The starting design was a 93-residue minibinder modelled against the bacterial ribosomal silencing factor RsfS.

Target: MDTRSKATLIAETAKEKKAEDIVLVDVSKVSSFCDYFIVMTATNTRQVKAVSEEIEAKLEEEGIRLWHREGGRESNWVLLDFGNCVVHIFEPDARKFYDLESLWGDVPQEKLN

Starting design: SAEELLKGFNKIDQVFIREVAKMVEGIVGKGNFEFLRKFVKRAVKKMPKKAELVVDVLIEDLKELLAEVGDDKKIKEGIKVLKELKEEVKAAQ

Co-folded model of the target and the binder:
Amino acid sequence: MDTRSKATLIAETAKEKKAEDIVLVDVSKVSSFCDYFIVMTATNTRQVKAVSEEIEAKLEEEGIRLWHREGGRESNWVLLDFGNCVVHIFEPDARKFYDLESLWGDVPQEKLN
Amino acid sequence: SAEELLKGFNKIDQVFIREVAKMVEGIVGKGNFEFLRKFVKRAVKKMPKKAELVVDVLIEDLKELLAEVGDDKKIKEGIKVLKELKEEVKAAQ
């Protein structure tokens, strides 16, 4: 599965679990670490957990294994590293505070609706 | 070590700084040092009272990376840029 199709599947899966404000951040021209960050909002820690688990399960069905996870059971922020795509799931206050999109202010960003 | 310095932060801030460090490694890997300076300046503004400690974590992370991969001009330049930023952060306090 190509990187853009992987990002699309992540976004579609997140929408099914009611994640909001899904943004694709294309860092491929400025970073050798990955190609895309996919940033999204979940309303509470239970939804953060549910969204993260569904994304992992859907990508596993496609033969795409998780490389690394950050964020604990009560985290307002969970990170899923799939290699060339890195998913960030935030509760609203954490998303506003850390504001990852602003760190990448000079790269292409698009809404995945 | 970078992990020892991180213990001075709460758990969610540790996740943020760890991710910033990975992002810095990737930017250094492309050799885009003008972007690196902008990126790190934005990142430390999220934690202005601990800005110097954030930069220390990033420097230690790059030193650890340099030790793993060996002599690398881009990593050495990245460390130099971060040391300059550390001095700028100290002067602004």

The binder's second helix ran from target W77 and Y98 to the target loop around S32, while its third helix lay against target L103 and W104. All structures and binding effects described here were computed, not measured in a laboratory. Each swap was compared with the best variant up to that point, called the working design.

Round 1 tested E19V in helix 2, where the glutamate lay against target L79. The swap was predicted to strengthen binding and was kept. Valine met target W77 and H88, probably suiting this largely nonpolar patch better than a charged group did, although binder R42 and K46 lost some polar contacts.

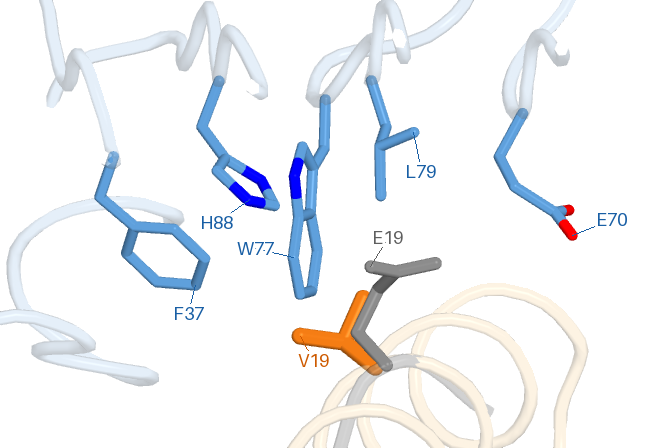
E19V, with the old side chain in gray, the new one in orange, and target residues including W77, L79 and H88 in blue. Dashes in these pictures mark polar contacts in a single prediction; some don't hold up in repeat predictions, and the text doesn't count them.

Round 2 made F16L in helix 2, removing a ring that touched target W77, Y98, L100 and L103. This sharply lowered predicted affinity, and F16 stayed. Leucine reached only W77 and Y98, suggesting that it was too small to fill the hydrophobic site.

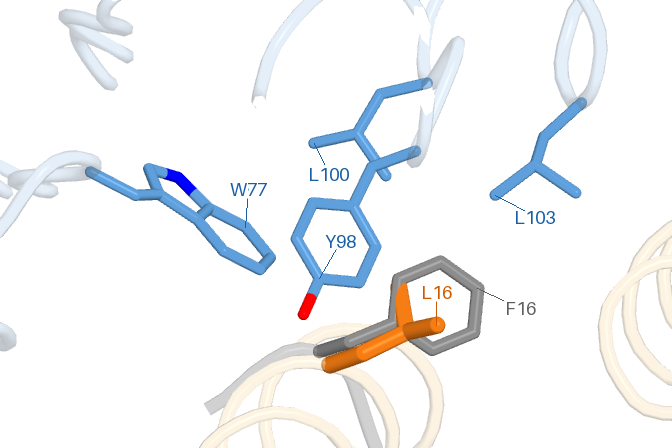
F16L with target W77, Y98, L100 and L103.

Round 3 introduced M47L at a binder loop residue that grazed target Y98. Following the swap, the target was expected to be bound better, and L47 joined the working design. Leucine rested on target F97, whose ring may have offered a good seat for its branched side chain.

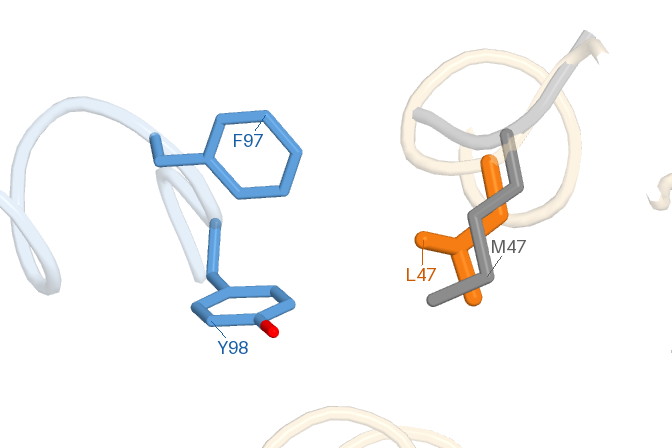
M47L with target F97 and Y98.

Round 4 tried I27F in helix 2, where isoleucine lightly brushed target V30, S31 and W104. The variant ranked below the working design and was dropped. Phenylalanine made firmer contact with V30 and S31, so the contacts alone did not explain the decline.

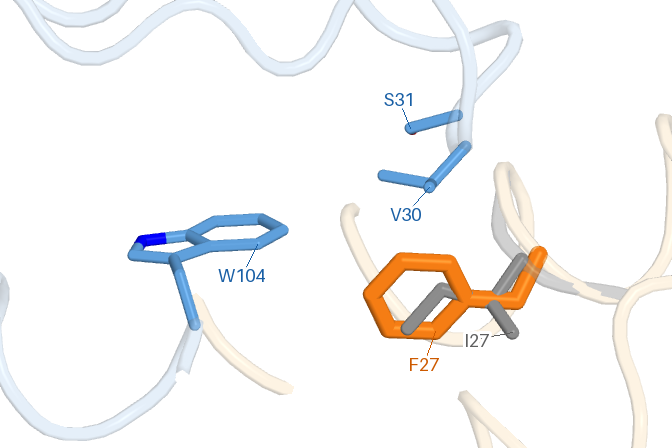
I27F with target V30, S31 and W104.

Round 5 applied G26Q to a helix 2 glycine whose backbone hydrogen-bonded to target S32. With this swap, affinity was expected to stay about level, and glycine remained. Glutamine preserved those bonds, added one to target S31 and touched target F33. Contacts lost by binder K22 and K30 may have offset the gains.

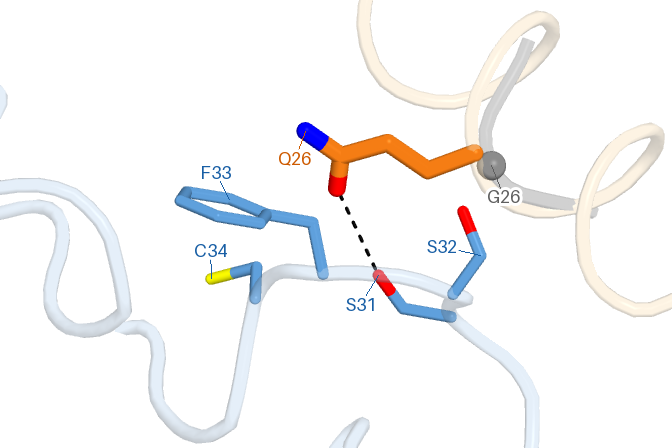
G26Q with target S31, S32 and F33.

Round 6 examined F39Y in helix 3, where the ring sat against target L103 and W104. The swap was predicted to leave binding essentially unchanged and was not adopted. Tyrosine kept both neighbours and hydrogen-bonded to W104, but binder M23 and F35 lost contact with that tryptophan, possibly an even trade.

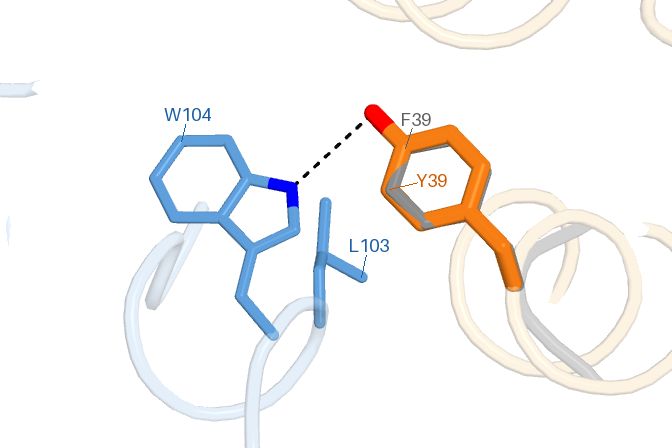
F39Y with target L103 and W104.

Round 7 made I12W in helix 2, where isoleucine leaned on target W77 and Y98. This lowered predicted affinity and was discarded. Tryptophan retained both contacts and also reached target S75, but its bulk may have fitted poorly beside the target's rings.

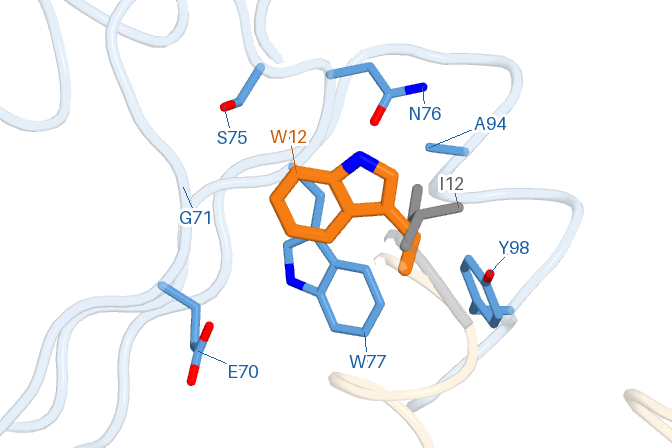
I12W with target S75, W77 and Y98.

Round 8 introduced K30I in helix 2. The lysine lay along target V30, S31 and S32 and hydrogen-bonded to the backbone of target S28. After the swap, the target was expected to be bound less well, so K30 stayed. Isoleucine touched only V30 and S31, and its inability to supply the hydrogen bond was a likely cost.

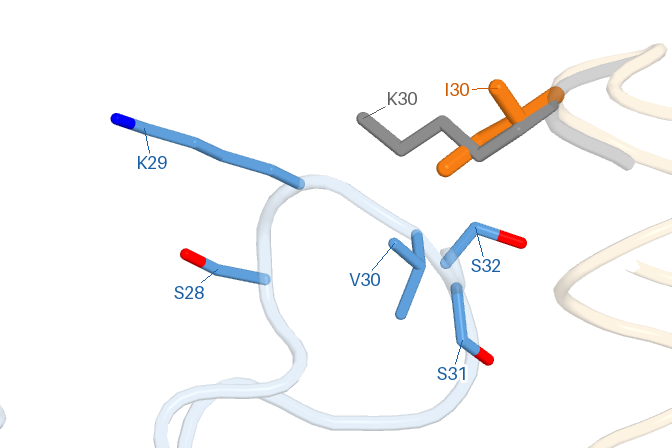
K30I with target S28, V30, S31 and S32.

Round 9 tried I12F, again replacing the isoleucine beside target W77 and Y98. The variant ranked far below the working design and was rejected. Phenylalanine exchanged both partners for target N76, and binder V19 also lost W77. Together with I12W, this suggested that the site accommodated a compact aliphatic group better than a ring.

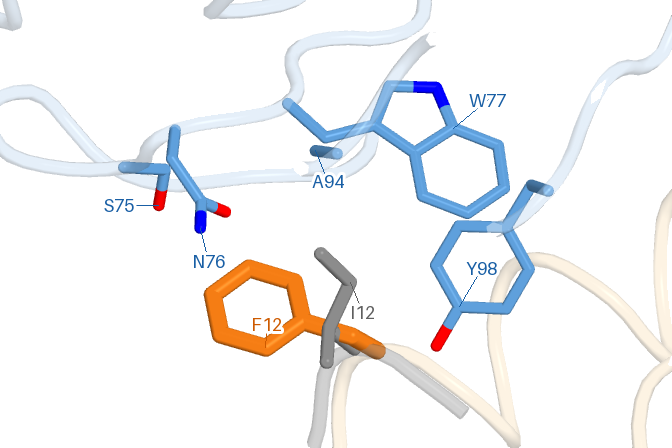
I12F with target N76, W77 and Y98.

Round 10 tested R42Y in helix 3, where arginine touched target L103 and hydrogen-bonded to its backbone. With this swap, affinity was expected to fall steeply, and R42 was retained. Tyrosine contacted target S102 and L103 without that bond, while binder K46 lost its salt bridge to target D99, and binder F16 and L47 also lost contacts. The penalty probably reflected both the missing bond and this wider disturbance.

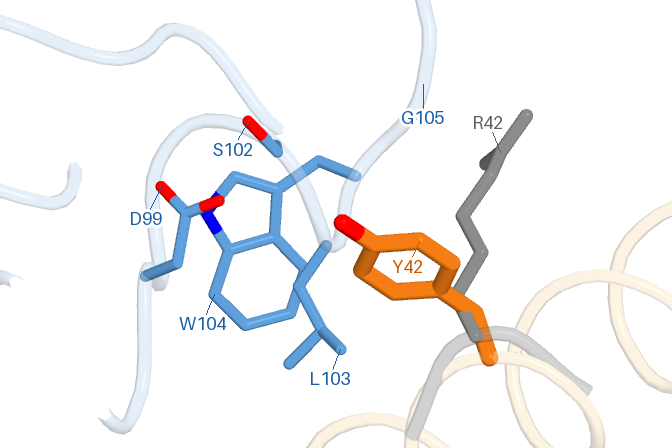
R42Y with target D99, S102 and L103.

Round 11 examined K22R in helix 2, where lysine rested on target F33. Binding was predicted to be about the same, and lysine stayed. Arginine also lay on F33, consistent with either long, positive side chain serving against that ring.

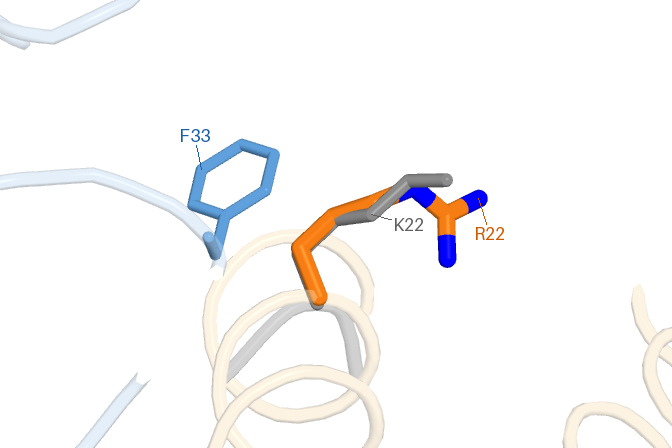
K22R with target F33.

Round 12 made V15M in helix 2, where valine touched target E70 and W77. This raised predicted affinity and was carried forward. Methionine kept both contacts and extended to target V78 and L79. Its longer, flexible chain apparently covered more of the target strand, outweighing the contact lost between binder F16 and target L103.

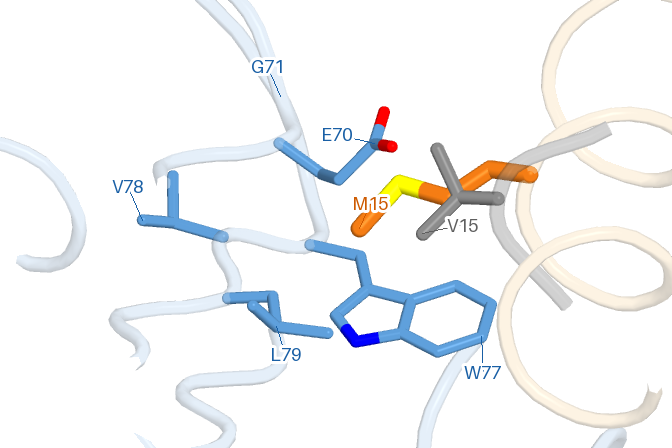
V15M with target E70, W77, V78 and L79.

Round 13 introduced E25A in helix 2, where glutamate only skimmed target S32. Following the swap, the target was expected to be bound about as well as before, and E25 remained. Alanine was equally peripheral, suggesting that this side chain contributed little to the interface.

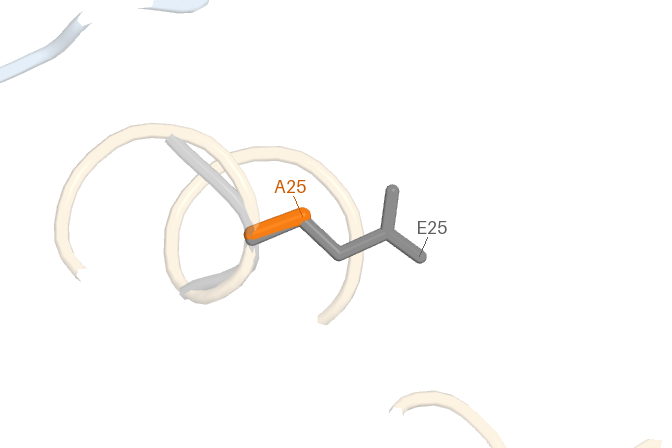
E25A, with no target residue close enough to be drawn.

Round 14 applied I27F to the working design that now carried M15, in which the isoleucine sat against target W104. The variant ranked lower and was set aside. Phenylalanine touched target V30, S31 and W104, and further contacts appeared elsewhere. As in round 4, the added contacts left the result unexplained.

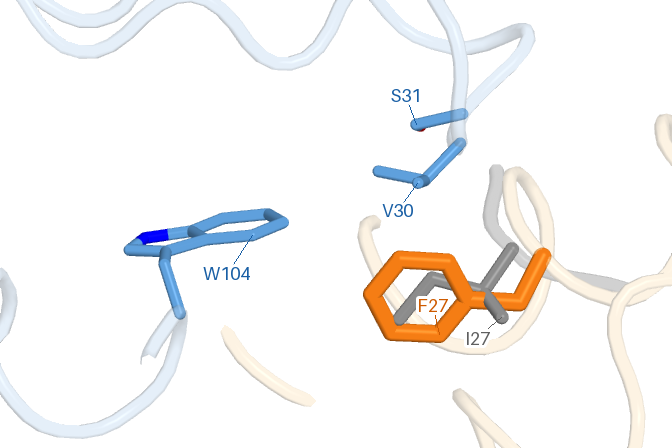
I27F with target V30, S31 and W104.

Round 15 tried L47R at the loop leucine resting on target F97. With this swap, affinity was expected to decrease, so leucine stayed. Arginine still reached F97, but binder K46 traded its bonds to target D99 and S102 for one to the backbone of target Y98. An adjacent positive charge may have displaced that lysine.

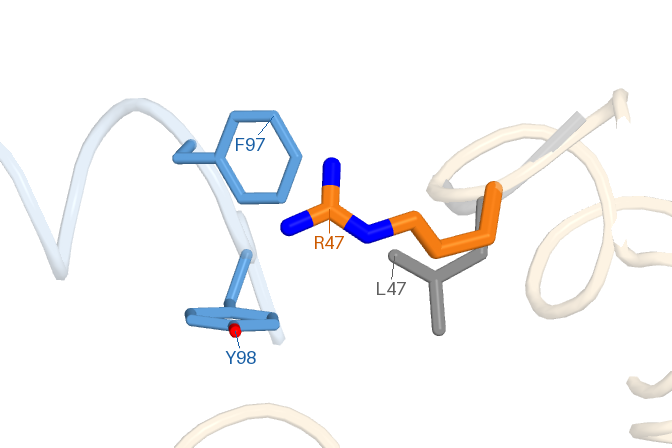
L47R with target F97 and Y98.

Round 16 tested K22R with M15 in place, again replacing the lysine on target F33. The swap was predicted to make little difference to binding and was not kept. Arginine held F33 and formed a salt bridge to target D81, but binder R18 lost its bridge to target E70, perhaps cancelling the benefit.

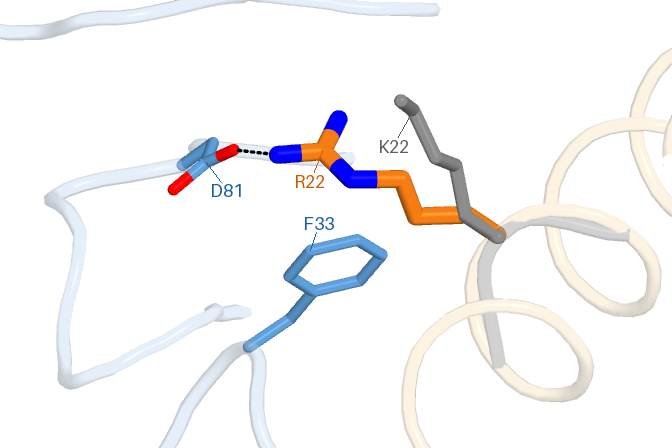
K22R with target F33 and D81.

The best design overall was V15M+E19V+M47L, which had a confidently modelled interface and was predicted to bind far better than the start.

Final design: SAEELLKGFNKIDQMFIRVVAKMVEGIVGKGNFEFLRKFVKRAVKKLPKKAELVVDVLIEDLKELLAEVGDDKKIKEGIKVLKELKEEVKAAQ

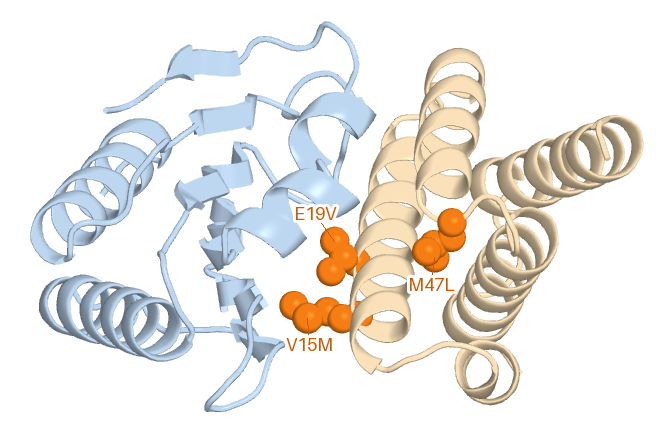
The final complex, with the target in pale blue, the binder in pale orange and the V15M+E19V+M47L side chains as orange spheres.

Taken together, the predictions favored a binder that covered the RsfS surface around W77, F97 and Y98 with hydrophobic side chains of suitable size. On the binder, that meant compact isoleucine at 12, the longer methionine at 15, phenylalanine at 16, valine rather than glutamate at 19, and leucine at 47. Binder M23, I27, F35 and F39 surrounded target W104, while binder G26 held the target's S32 loop through backbone hydrogen bonds. Long hydrogen-bond donors able to reach the target backbone were preferred at binder positions 30 and 42, and the salt bridge from binder K46 to target D99 appeared worth preserving.

The swaps tried at binder positions 22, 25, 26 and 39 were tolerated without predicted gain. The predictions argued against aromatic rings at 12 or 27, a smaller side chain at 16, arginine at 47, and giving up the bonds that K30 and R42 made to the target backbone.